Engineer: An aspartate sits on a helix in the middle of this site, offering a charged hydrogen-bond acceptor to a nanobody. It belongs to the putative phosphatase YieH from Flavobacteriaceae, and our sequence may be just one domain.

Target: MKQYKCVIFDCDGVLVDSEPVSIQVLVDIANEYGANIDLAYGMEHFKGSFFDACKRMISELAQKELPDSLESEYRQRSLKLLKKI

Starting nanobody: QVQLQESGGGLVQAGGSLRLSCTVSGRTDSVFAMGWFRQAAGKGREFVAAMYWRSGSAYHTDSVKGRFTISKDSAKNTMYLQMNSLKPEDTAVYYCAHLLTLGSYTTEDLAENWGQGTQVTVSS

In silico complex, binder last:
């Protein structure tokens, strides 16, 4: 099974993968916390950014603190969705 | 990992109301998003409504906006579809689904699992 290397290899100081699937996962997570954004927003603001920067942006949009486990959740969900496509 | 069971379908006259339920069991801590789809006889399955489980943010297809409302009771692990002002065109088997995403990839191919369906029949 082919895996997208950016999702797997983005550790410590991590860039968010530019693939639309990976951005959609981050948009989904943002909306689960109440940010109310779409894929177009994610492609514009998350693409090519470090994960910690995206986490801060999501926290500001949702007006909530996000868990320390968010990066792990993002990686696991991105991989699961990529395997299904 | 999750199991889904729909209930609440039936026969109702046009203009009437029904509330569908979808009970979620199993690994409920892995539920991200839930949705309702429907399939009329001889047609494909179509999106009706969905929600992000944690936030409760909801989305409805245009043809049901103002008439159908998706909601949840987190304590009961149950999702609802309140259907008001029913039309004969709403006649279908209604399915609940556990969804991997709600974005532009929200298709039946991206549902992780489905319930068995509940029939809704709206007579004129």

Analyst: That is the target's D28, near N31 and E32, while another helical stretch supplies R77, K80, L81 and K84. Numbering is sequential along each chain, without an antibody scheme. All structures and binding effects here are computed, and none is measured.

Engineer: What about G103E in the binder's CDR3? The glycine only grazes target Q24 and D28.

Analyst: The mutant is inferior to the starting design by the score, and has no reliable pose. Glutamate probably brings unwelcome bulk and negative charge close to D28.

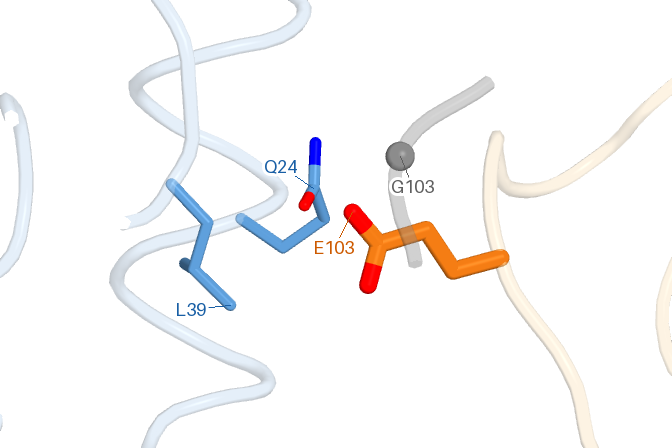
G103E overlaid on the earlier pose near Q24 and L39, with the old side chain gray, the new one orange and target residues blue. Dashes in these pictures mark polar contacts in a single prediction; the description keeps to bonds found in a majority of the models.

Engineer: And L110R? This CDR3 leucine rests against target L81 and K84.

Analyst: By the model, it is far less likely to bind. No convincing placement emerges. Leucine suits a neighboring leucine and the hydrocarbon stem of a lysine, whereas arginine may be repelled by K84.

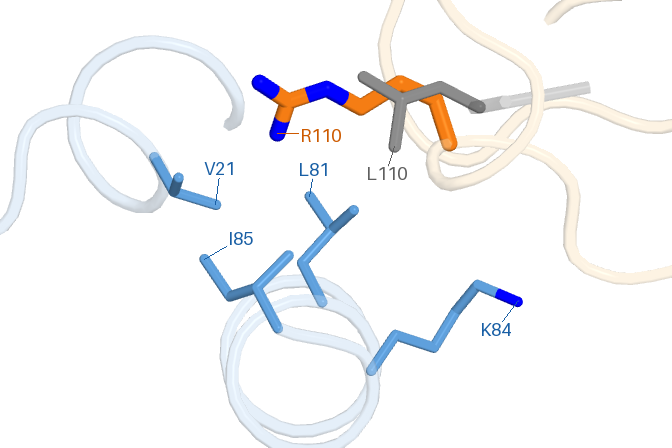
L110R with target V21, L81, K84 and I85.

Engineer: In CDR2, Y52 hydrogen-bonds to target D28 and N31 and packs against both, plus E32. How does Y52F fare?

Analyst: It is far inferior by the score, with no dependable pose. Phenylalanine keeps the ring and lacks only the hydroxyl, which suggests that this group's hydrogen bonds matter greatly.

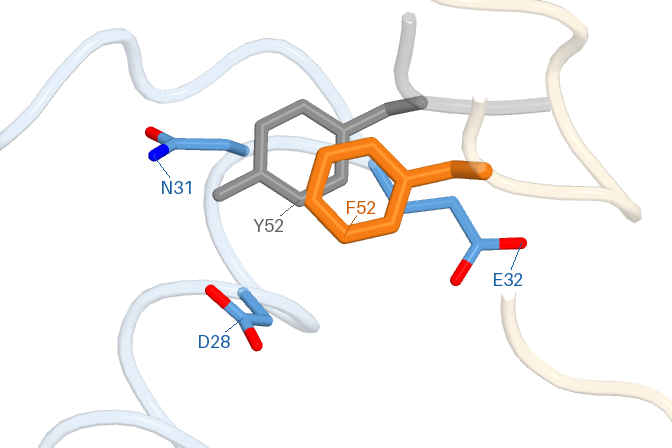
Y52F with target D28, N31 and E32.

Engineer: What does Y105A do? That CDR3 tyrosine has no lasting contact with the target.

Analyst: The score is about level, so the starting design remains the running best. Alanine makes no stable contact either, and the ring seems to contribute little in this design.

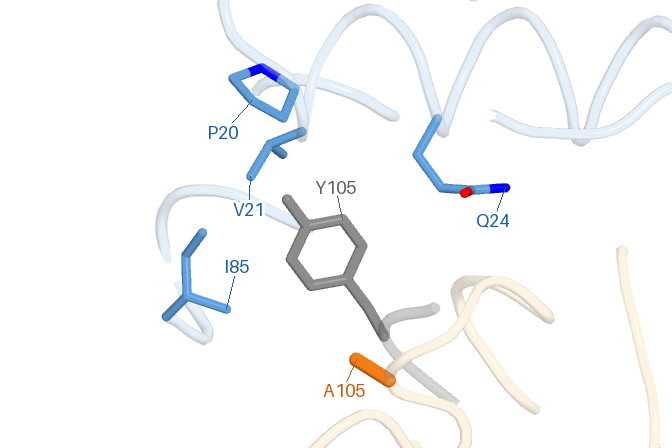
Y105A with target P20, V21, Q24 and I85.

Engineer: Suppose the tyrosine against target D28, N31 and E32 becomes serine, Y52S.

Analyst: The model makes that mutant much less likely to bind, and cannot place it with confidence. Serine has a hydroxyl, but presumably cannot reach as far or pack as broadly. Taken with phenylalanine, it suggests the site wants ring and hydroxyl together.

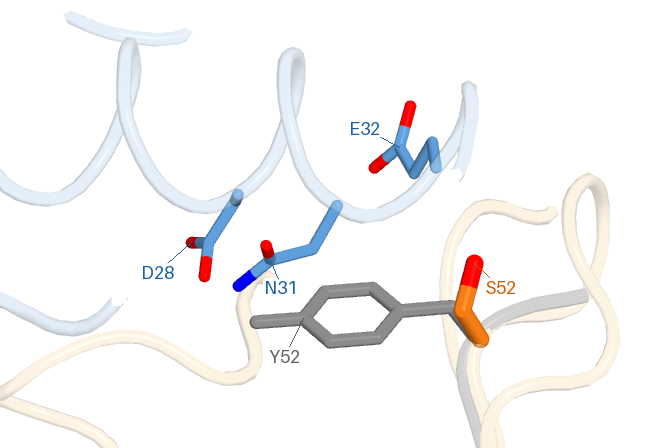
Y52S overlaid on the earlier pose beside target D28, N31 and E32.

Engineer: How about T101S in CDR3? The threonine hydrogen-bonds to target D28 and packs against L81.

Analyst: It is superior by the score and becomes the running best, so we carry T101S forward. Serine keeps both interactions, so the contacts do not explain the gain. Losing a methyl group might let the hydroxyl settle more easily in a tight space.

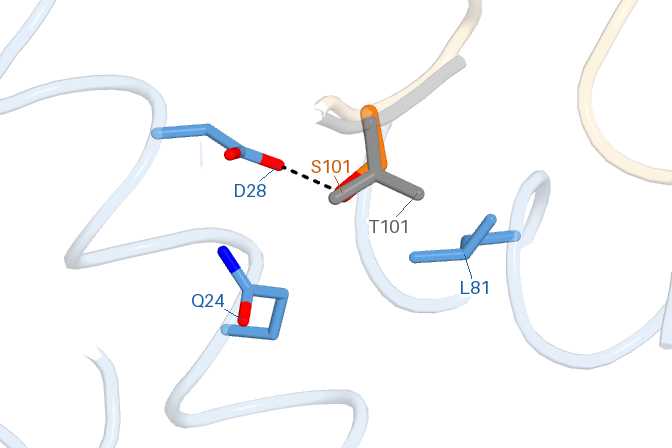
T101S with target Q24, D28 and L81.

Engineer: On that background, what about E112W? The CDR3 glutamate forms a salt bridge with target K80.

Analyst: This mutant is less likely to bind than the running best, by the model. Tryptophan finds no lasting contact, and the binder's L100 also loses its packing against K80. The salt bridge may both attract the lysine and hold it where L100 can reach it.

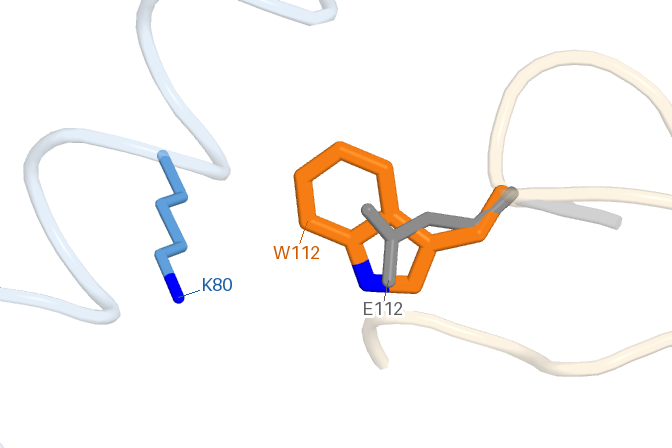
E112W with target K80.

Engineer: And S101I, replacing the serine that bonds to target D28 and lies against L81?

Analyst: By the score it is far inferior, and its pose is unresolved. Isoleucine might seem a good partner for L81, but it cannot hydrogen-bond through its side chain, and its branched bulk probably crowds D28.

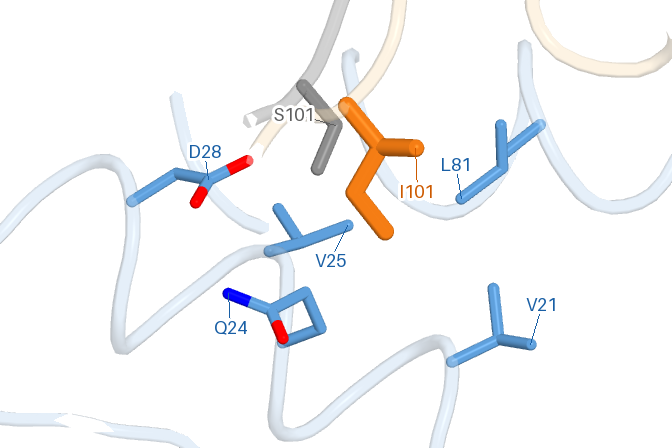
S101I with target V21, Q24, V25, D28 and L81.

Engineer: Consider S55T/L102F. In CDR2, S55 hydrogen-bonds to the backbone of target N31, packs on E32 and shares a backbone-to-backbone bond with it. In CDR3, the backbone of L102 bonds to target D28.

Analyst: The pair is much less likely to bind, by the model, with no trustworthy pose. Both mutations add bulk where backbone bonds require a close approach. Either could disturb that fit, and we cannot separate their effects.

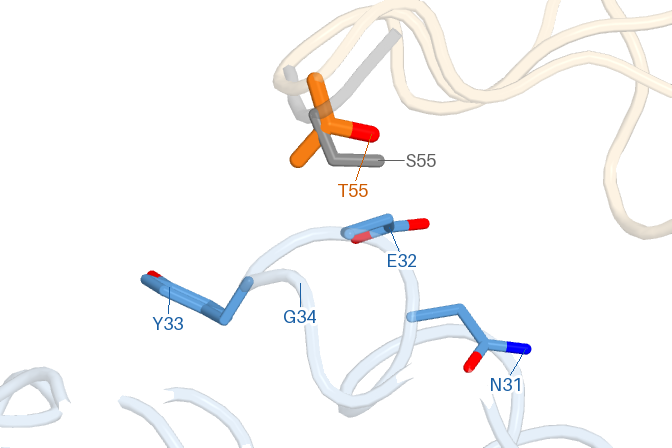
S55T with target N31, E32, Y33 and G34.

Engineer: What happens with Y52M/L110F? Y52 has its bonds to target D28 and N31, while L110 only brushes L81 and I85 in the running best.

Analyst: The score rates it far inferior, and no firm pose is found. Methionine lacks both ring and hydroxyl, which could be enough given the other mutants at 52. That leaves the effect of phenylalanine at 110 unknown.

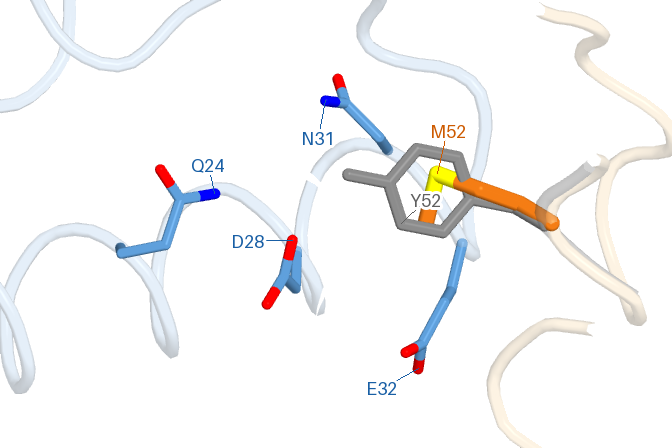
Y52M overlaid on the earlier pose beside target Q24, D28, N31 and E32.

Engineer: Take S101L/Y105P. S101 contacts target D28 and L81, and in the running best Y105 packs against I85.

Analyst: By the model, binding is far less likely, and the placement is uncertain. Leucine probably shares isoleucine's trouble at 101. Proline could also distort CDR3, so neither mutation can take the blame alone.

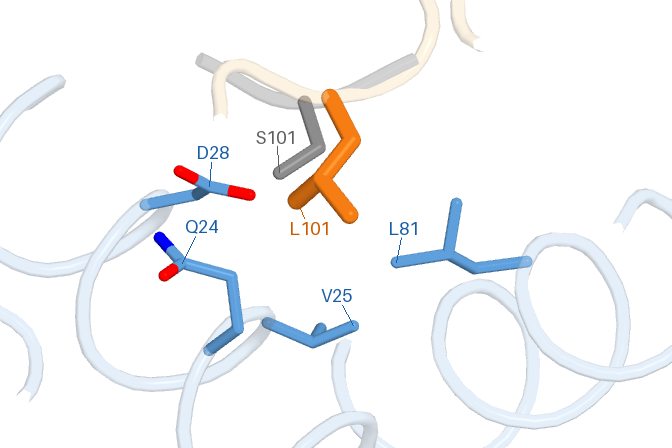
S101L overlaid on the earlier pose beside target Q24, V25, D28 and L81.

Engineer: How does S55L/D109L compare? S55 bonds to the backbone of target N31 and E32, and D109 in CDR3 just skims K84.

Analyst: It comes out far inferior by the score, without a credible pose. Leucine at 55 removes a hydroxyl and may be too large there. Losing the negative charge near K84 could contribute as well.

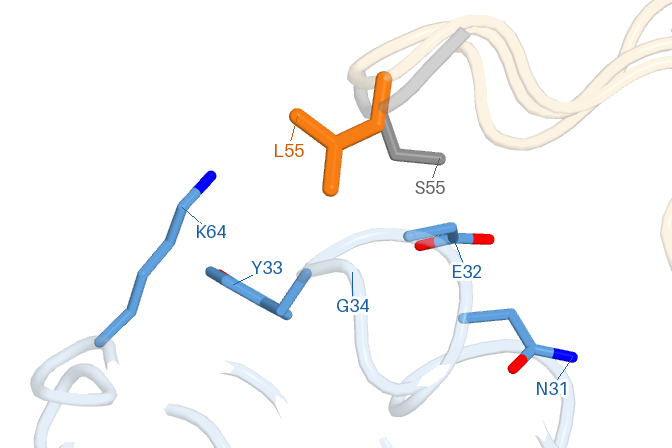
S55L with target N31, E32, Y33, G34 and K64.

Engineer: And Y52Q/S55E? Between them, the old residues bond to target D28, N31 and E32.

Analyst: This mutant is much less likely to bind, by the model, and no pose is well supported. Glutamine can hydrogen-bond but lacks the ring's rigid shape, while glutamate puts negative charge beside E32. Either or both may be responsible.

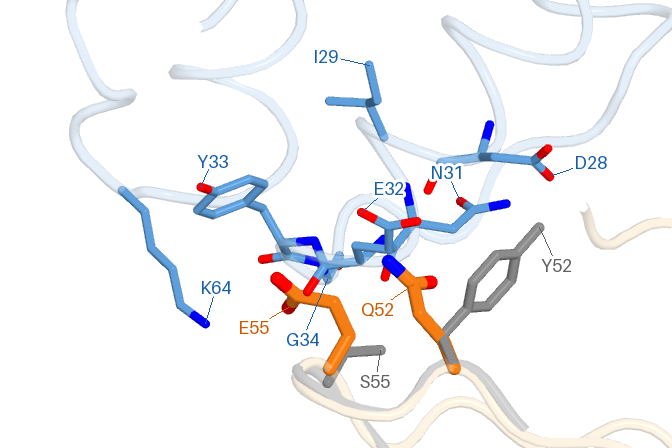
Y52Q/S55E overlaid on the earlier pose beside target D28, I29, N31, E32, Y33, G34 and K64.

Engineer: What about S101Y, at the serine touching target D28 and L81?

Analyst: That is far inferior by the score, with no settled pose. Tyrosine has a hydroxyl, but on a long, bulky side chain. Limited room would fit the whole series, in which serine beats threonine and every mutant with a larger residue does badly.

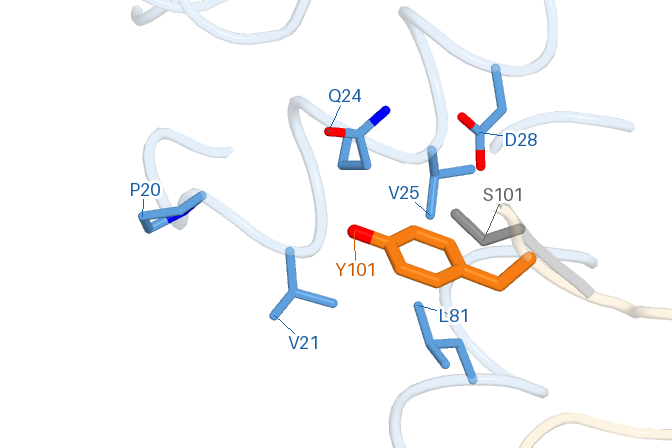
S101Y with target P20, V21, Q24, V25, D28 and L81.

Engineer: What of A111T/E112K in CDR3? The backbone of A111 hydrogen-bonds to target K84, and E112 pairs with K80.

Analyst: The model finds it far less likely to bind and gives no reliable arrangement. Lysine at 112 would turn attraction to K80 into repulsion, which fits the cost of losing that charge in E112W. The threonine may also play a part.

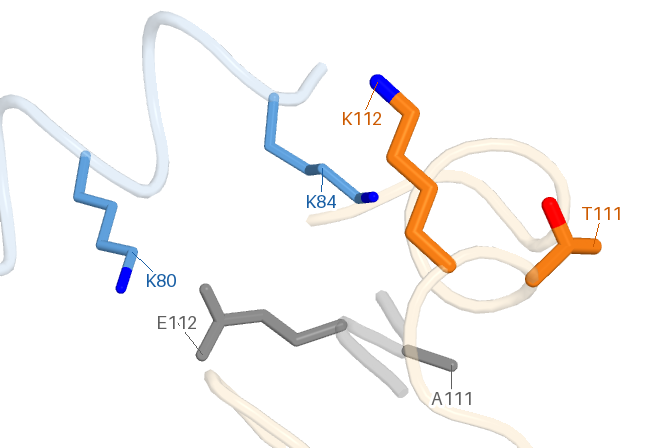
A111T/E112K overlaid on the earlier pose beside target K80 and K84.

Engineer: And A33P/S57I? The binder's A33, in CDR1, has no persistent target contact, and S57 in CDR2 hydrogen-bonds to target N36.

Analyst: It is far superior by the score and becomes the running best. P33 lightly touches target E32 and R77, while I57 packs against G34 and N36 in a target loop. New backbone hydrogen bonds also appear, from the binder's V31 to target R77, and from its W53 and R54 to target E32. Proline may stiffen CDR1, and isoleucine may cover the target loop better than serine, drawing the neighbors closer. Neither mutation appears alone, so the credit belongs to the pair.

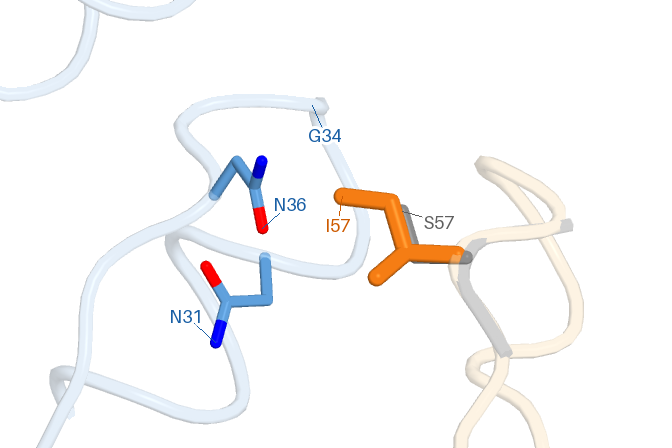
S57I with target N31, G34 and N36.

Engineer: Which design is best overall?

Analyst: The one carrying A33P/S57I/T101S. By the model it is far more likely to bind than the starting nanobody, though the predicted interface is only moderately confident.

Final nanobody: QVQLQESGGGLVQAGGSLRLSCTVSGRTDSVFPMGWFRQAAGKGREFVAAMYWRSGIAYHTDSVKGRFTISKDSAKNTMYLQMNSLKPEDTAVYYCAHLLSLGSYTTEDLAENWGQGTQVTVSS

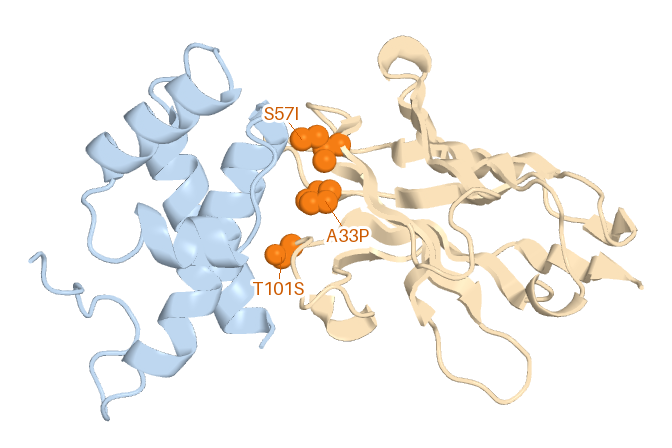
The whole final complex, with the target pale blue, the binder pale orange and side chains that differ from the start as orange spheres.

Engineer: So what does this target want from a binder?

Analyst: The predictions favor hydroxyls precisely placed around target D28, with tyrosine at binder position 52, also reaching N31, and a small serine at 101. Toward target K80, L81 and K84, they favor glutamate at 112 and keeping the leucines at 100 and 110, although 100 is never varied. Proline at 33 and isoleucine at 57 are favored together, accompanied by backbone bonds to target E32 and R77. Serine at 55 is worth keeping, though its replacements all come with other mutations.

They disfavor losing the ring or hydroxyl at 52, bulk at 101, glutamate at 103 near the target's aspartate, and positive charge facing the target's lysines.